The binder covered a two-part surface on a bacterial GAF domain-containing protein: the loop at the start of the chain, and a neighboring helix with the residues just beyond it.

Target sequence: MTETLVLPETSDRATRYHALIPQIQALLQDEDDLIASLANTAAGLFQGLNVLWAGFYLVKHGGLVLGPFQGPIACTRIKLGDGVCGQSWAQRKTIIVDDVDDFPGHIACSAASKSEIVVPIIKQNQVVGVLDIDSIQPKNFSDIDRVALEDLSRILSTKF

Starting minibinder, 86 residues: NKKQAEENRAEAISLIYAFLFLVNRFRRYVLYGGYYDHEKQARRLKRLLEQIRVAARKTGKPEFSQAYREAKEKLKAALKLWKEKQ

Predicted starting complex, target first:
């Protein structure tokens, strides 16, 4: 049995998030398991934003380990401070990369990625993971994405 | 003001799309089975529909009044389908 998002046919990014985030939140409301929650969130973001890759890395044993995702095969381990994900973890901040070719220390897990947003998931003042989204379009992410995805990360933190 | 109108619109959109996802889910479980608390979810959908009514009115926009009426008909149909399947 599959579940289908309802998305506006044409919309600005803010309107798209106003439609998308509540549906993901509704999907999560009855789910207590971390992995199930992250998996369906990744699927919702992948479909709803029409992006190359959407997924999670989880802080385990002093590193980031690949969690649930949608998209091409990805790197499985990322060190603190390495790449966009490792820097988001280290800085405890959302990082928006308009062009990955211009980002010092970018880890090219997929050659097709042109832009990226990474959002830390913070519980009790600790980064427990990161949400990572990649696009084949340069400059696909802005402060609109940051605000919406940080709100989502706060909801997801309750599942850890 | 312009900021309040944007907030009212955002609220209505958020409620409507959450409702559409949930009513579609409700209907799929009626049709295809599985473990799903239809009574709890029916109450949830009814509360959400009332919130949509209030939010749509706050916008003053006919498209949201129409969306409310369509949501109401969708819930009515879903509940009828559920009753017939019992």
């Amino acid at each position: 049995m599959t579940e289908t998002l309802v998305l506006p046919e044409t919309s600005d990014r803010a309107t798209r998030y106003h439609a998308l985030i509540p549906q993901i939140q509704a999907l999560l409301q009855d789910e207590d398991d971390l992995i199930a929650s992250l998996a369906n969130t990744a699927a919702g973001l992948f479909q709803g934003l029409n992006v190359l890759w959407a997924g999670f890395y989880l802080v385990k044993h002093g590193g980031l380990v690949l969690g649930p995702f949608q998209g091409p095969i990805a790197c499985t381990r990322i060190k603190l401070g390495d790449g966009v994900c490792g820097q988001s973890w280290a800085q405890r901040k959302t990082i928006i990369v308009d062009d990955v070719d211009d980002f010092p220390g970018h880890i090219a897990c997929s050659a097709a990625s042109k832009s990226e947003i990474v959002v830390p998931i913070i519980k009790q003042n600790q980064v427990v993971g990161v949400l990572d989204i990649d696009s084949i379009q340069p400059k696909n992410f802005s402060d609109i994405d940051r605000v919406a995805l940080e709100d989502l990360s706060r909801i997801l933190s309750t599942k850890f | 003001n312009k900021k309040q109108a944007e907030e009212n619109r955002a609220e209505a959109i958020s409620l409507i799309y959450a409702f559409l996802f949930l009513v579609n889910r409700f209907r799929r479980y009626v049709l295809y089975g599985g473990y799903y608390d239809h009574e709890k979810q029916a109450r949830r959908l009814k509360r959400l529909l009332e919130q949509i009514r209030v939010a749509a009115r706050k916008t003053g926009k006919p498209e949201f009044s129409q969306a409310y009426r369509e949501a109401k008909e969708k819930l009515k149909a879903a509940l009828k389908l559920w009753k017939e399947k019992q």

The binder's first helix lay along target Met1 to Pro8 and Thr15 to Leu27, while its second reached target Gln29 and Asp30. All structures and binding outcomes here were predictions, with no affinity measurements behind them. Each trial modified the best design so far, called the reference.

## Trial 1: Positions 17 and 29

Changing Tyr17 to Ile and Tyr29 to Arg was disfavored by the calculation. Binder Tyr17 had bridged the target's loop (Val6 to Pro8) and helix (Ala19, Gln23), and Tyr29 had rested on target Met1. The variant could not be placed reliably, and either lost ring might have been responsible.

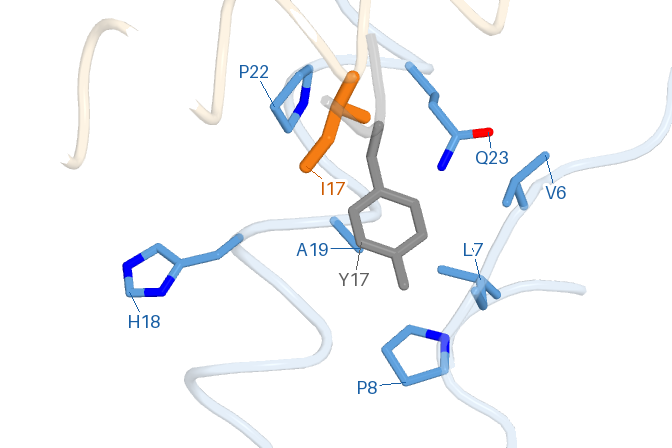
Tyr17 (gray) to Ile (orange), with target residues including Val6, Pro8 and Ala19 in blue. In every panel, a dashed line is a polar contact in that particular model; the discussion ignores those that don't recur across predictions.

## Trial 2: Position 13

Ile13 to Thr left the prediction about level, and was not kept. The smaller, more polar threonine gave up isoleucine's packing against target His18 and Ala19, suggesting that this packing was dispensable.

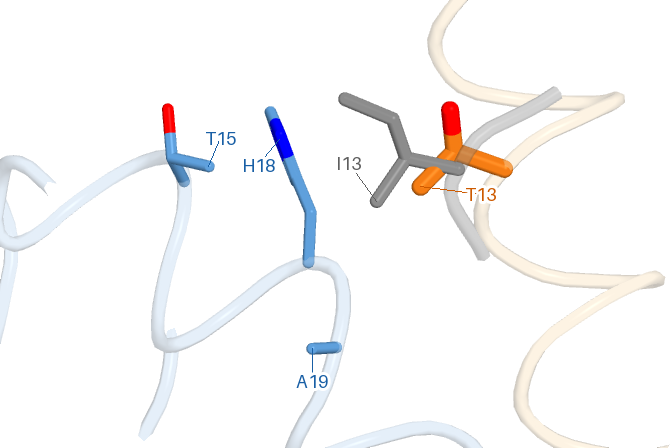
Ile13 to Thr beside target Thr15, His18 and Ala19.

## Trial 3: Positions 22 and 25

With Leu22 to Pro and Arg25 to Lys, the modelled interaction got much weaker. Leucine had touched target Ala26, and arginine had formed a salt bridge with target Glu3. No dependable binding arrangement remained. Proline may have disrupted the first helix, although its effect was not isolated.

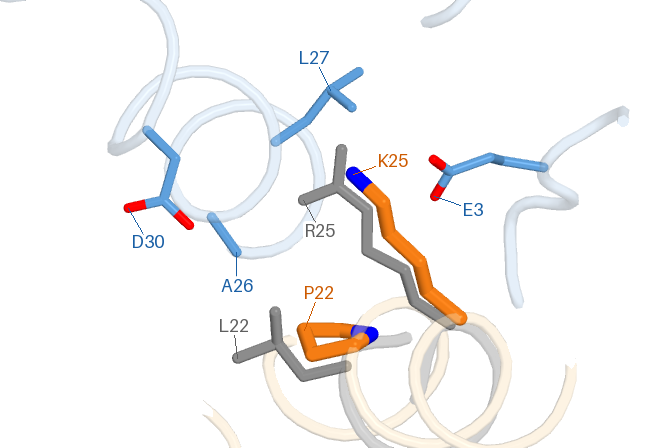
Leu22 to Pro and Arg25 to Lys, overlaid on the earlier pose near target Glu3 and Ala26.

## Trial 4: Position 28

Arg28 to Glu came out ahead in the prediction and became the reference. Arginine's hydrogen bond to the target Thr2 backbone and salt bridge with target Glu3 gave way to two neighboring negative charges, so the local contacts did not explain the gain. Shifts elsewhere may have compensated: binder Phe21 reached target Leu5, and binder Arg44 bonded to the target Ala26 backbone, though contacts with target Thr15 and His18 were lost.

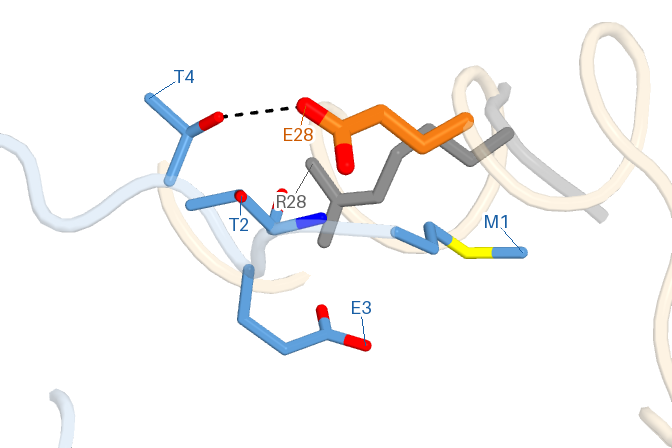
Arg28 to Glu beside target Met1 through Thr4.

## Trial 5: Positions 14 and 20

Together, Ser14 to Leu and Leu20 to Gln were predicted to diminish binding sharply. Serine had sat against target Pro22 and leucine against target Val6, but the variant's placement was uncertain. Crowding at the first site or added polarity at the second could have been the cause.

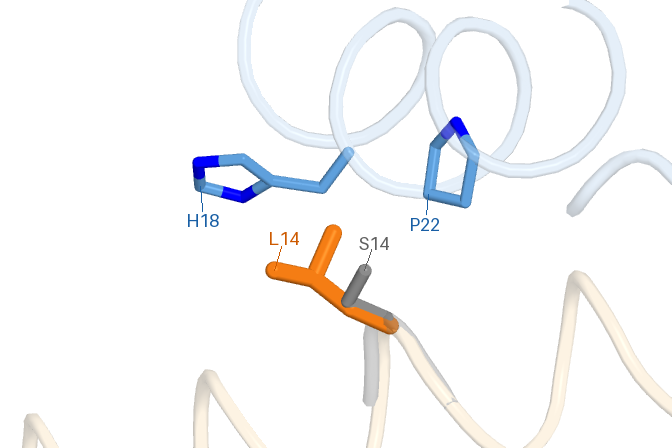
Ser14 to Leu near target His18 and Pro22.

## Trial 6: Position 17

The calculation strongly disfavored Tyr17 to His. Tyrosine had lain against target Val6 and Ala19, and with histidine no convincing complex emerged. A smaller, more polar ring probably suited this nonpolar patch poorly.

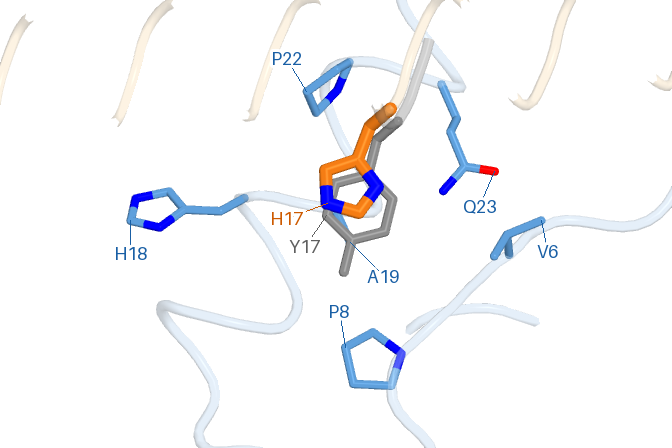
Tyr17 to His among target Val6, Pro8, Ala19 and Gln23.

## Trial 7: Position 62

Pro62 to Ala made little predicted difference, and the reference stood. At this position in the binder's third helix, neither residue made lasting contact with the target.

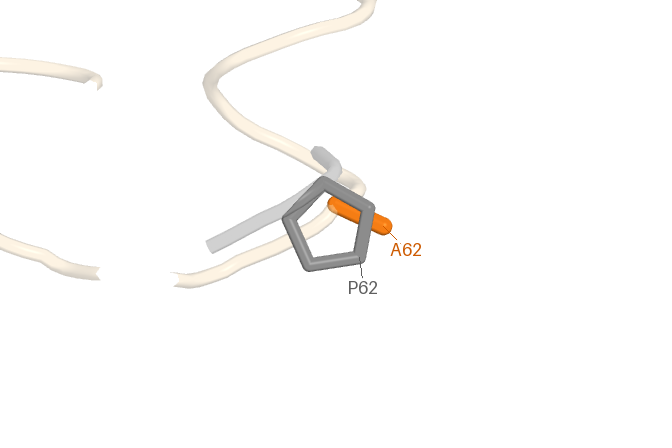
Pro62 to Ala, with no target residue close enough to draw.

## Trial 8: Position 18

Ala18 to Leu was predicted to boost binding and was carried forward. Alanine had only grazed target Pro22 and Ala26, whereas leucine packed against Pro22, plausibly burying more nonpolar surface. Binder Arg9 and Ala10 also regained contact with target Thr15 and His18, respectively, while some packing elsewhere was lost.

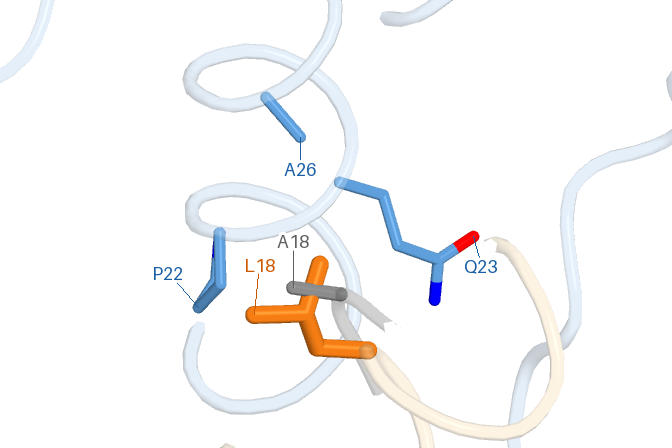
Ala18 to Leu facing target Pro22, Gln23 and Ala26.

## Trial 9: Positions 28 and 35

After Glu28 to Arg and Tyr35 to Glu, the modelled interaction got stronger, and both entered the reference. Where glutamate had brushed target Thr2, the restored arginine lay against Met1 and Thr2, hydrogen-bonded to the Thr2 backbone and paired with Glu3. Binder loop position 35 had no stable target contact before or after. Arginine's contacts looked attractive, but it had trailed glutamate in trial 4, and neither replacement could be credited alone.

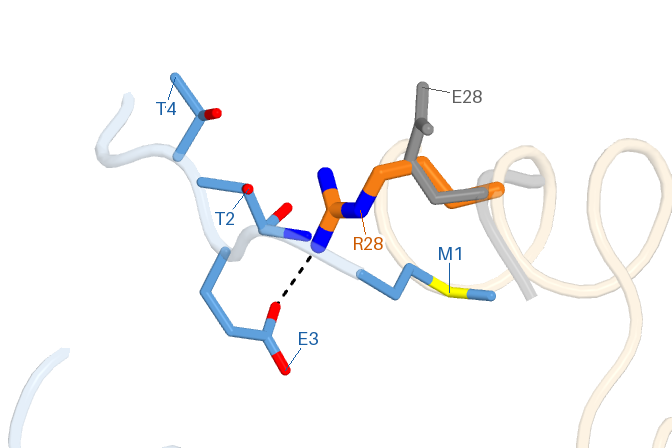
Glu28 to Arg beside target Met1, Thr2 and Glu3.

## Trial 10: Position 29

Tyr29 to His came out roughly even in the prediction and was not adopted. Both rings rested on target Met1, which apparently accepted either.

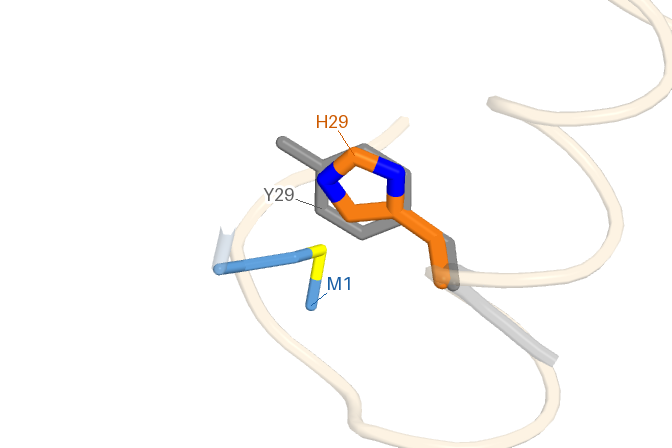
Tyr29 to His next to target Met1.

## Trial 11: Position 18

Leu18 to Tyr was neither favored nor disfavored by the calculation, so leucine stayed. Tyrosine kept the contact with target Pro22, reached target Ala26 and hydrogen-bonded to target Gln29. There seemed to be room for a ring, but extra contacts brought no clear advantage.

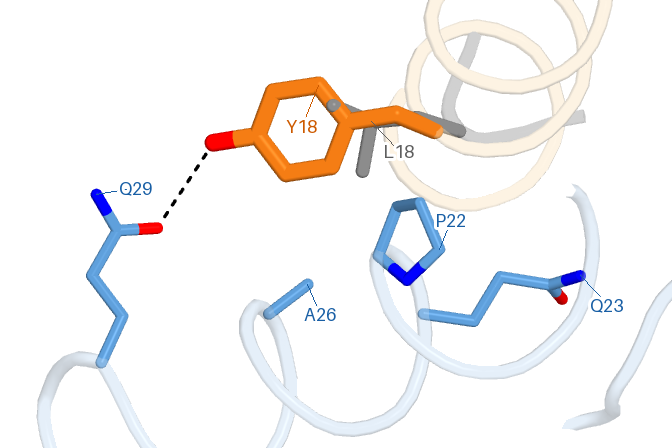
Leu18 to Tyr near target Pro22, Ala26 and Gln29.

## Trial 12: Position 28

Arg28 to Leu fell far behind in the prediction. Leucine could not reproduce arginine's bonds to target Thr2 and Glu3, and the binder had no reliable placement. Since glutamate had also served here, the position probably preferred a polar side chain without strictly needing the salt bridge.

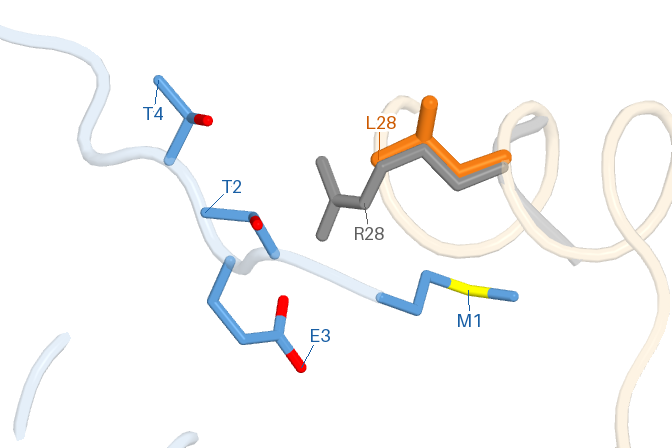
Arg28 to Leu, overlaid on the earlier pose beside target Met1 through Thr4.

## Trial 13: Positions 6 and 17

Combining Glu6 to Ser with Tyr17 to Phe made the modelled interaction much weaker. Serine lost a marginal contact with target His18, while phenylalanine retained tyrosine's packing against target Val6, Leu7, Pro8 and Ala19. Binder Ile13 and Phe21 lost some contact with the target helix. The tyrosine hydroxyl may have mattered, but the paired replacement left that unresolved.

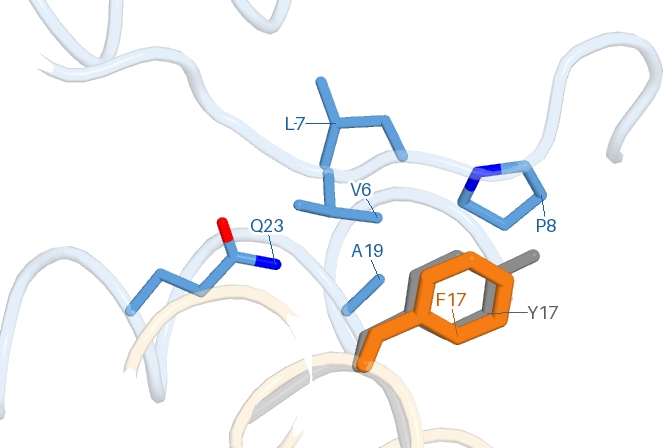
Tyr17 to Phe among target Val6, Leu7, Pro8 and Ala19.

## Trial 14: Positions 21 and 44

Phe21 to Pro with Arg44 to Tyr was predicted to diminish binding. Phenylalanine had spanned target Glu3, Thr4, Gln23, Ala26 and Leu27, of which proline kept only Ala26. Tyrosine merely skimmed target Gln29, arginine's hydrogen-bond partner. Either loss, or helix strain from proline, could have contributed.

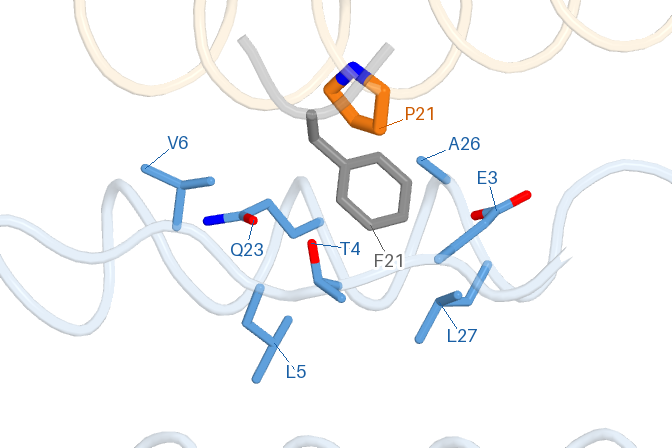
Phe21 to Pro near target Glu3, Gln23, Ala26 and Leu27.

## Trial 15: Position 24

Asn24 to Phe was heavily disfavored by the calculation. This first-helix asparagine had scarcely reached target Val6, and phenylalanine found no steady partner. The contacts did not explain so large a drop.

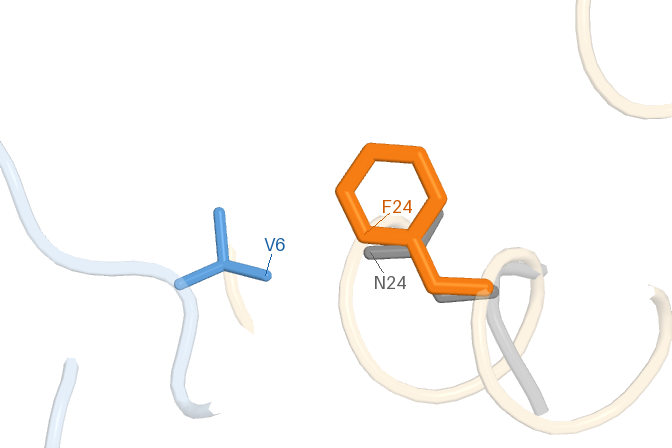
Asn24 to Phe near target Val6.

## Trial 16: Position 18

Returning Leu18 to Ala put the design far behind in the prediction. Alanine still touched target Pro22, and binder Arg44 even gained a salt bridge with target Asp30. With leucine and tyrosine both faring better, side-chain bulk seemed to matter more than simply making contact.

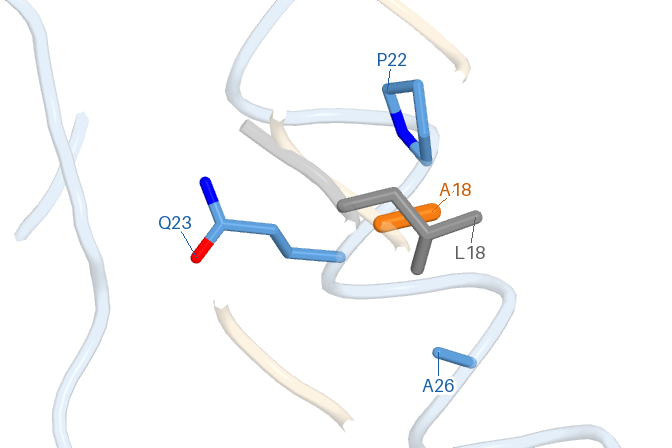
Leu18 to Ala facing target Pro22, Gln23 and Ala26.

## Trial 17: Position 21

Phe21 to Leu weakened the modelled interaction. Leucine held on to target Gln23 but lost Glu3, Thr4, Ala26 and Leu27. Hydrophobicity alone appeared insufficient without the broad ring linking the target's loop and helix.

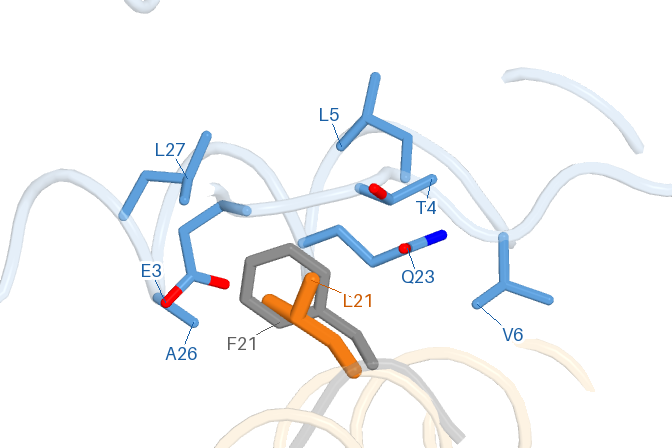
Phe21 to Leu near target Glu3, Thr4, Gln23 and Leu27.

## The resulting design

The best design was the reference from trial 9. It differed from the start only by Ala18 to Leu and Tyr35 to Glu, yet came out far ahead in the prediction, with a confidently modelled interface.

Final sequence: NKKQAEENRAEAISLIYLFLFLVNRFRRYVLYGGEYDHEKQARRLKRLLEQIRVAARKTGKPEFSQAYREAKEKLKAALKLWKEKQ

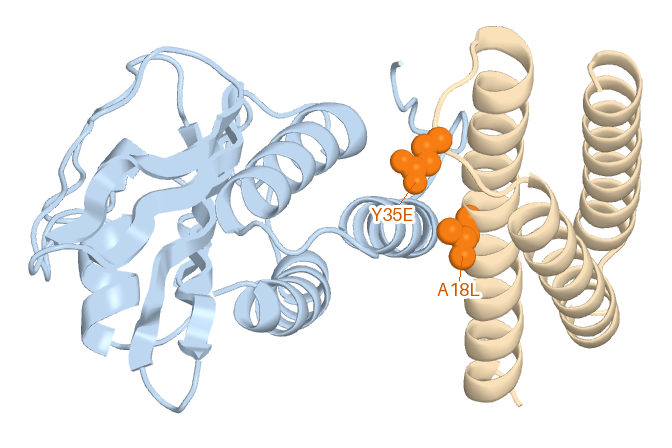
The final complex, with the target pale blue, the binder pale orange and side chains that differ from the start as orange spheres.

The predictions favored a binder helix that joined the target's loop and helix through two aromatic residues, Tyr17 and Phe21. They also favored a large side chain at binder position 18, leucine or tyrosine, against target Pro22. A charged residue suited position 28, with the best result from arginine accompanied by Glu35. Binder positions 13, 29 and 62 tolerated the replacements tried.

The changes to avoid were smaller side chains at binder positions 17, 18 and 21, leucine at 28 and phenylalanine at 24. Prolines in the first helix, bulk at 14 and polarity at 20 also appeared in disfavored designs, though only alongside a second replacement.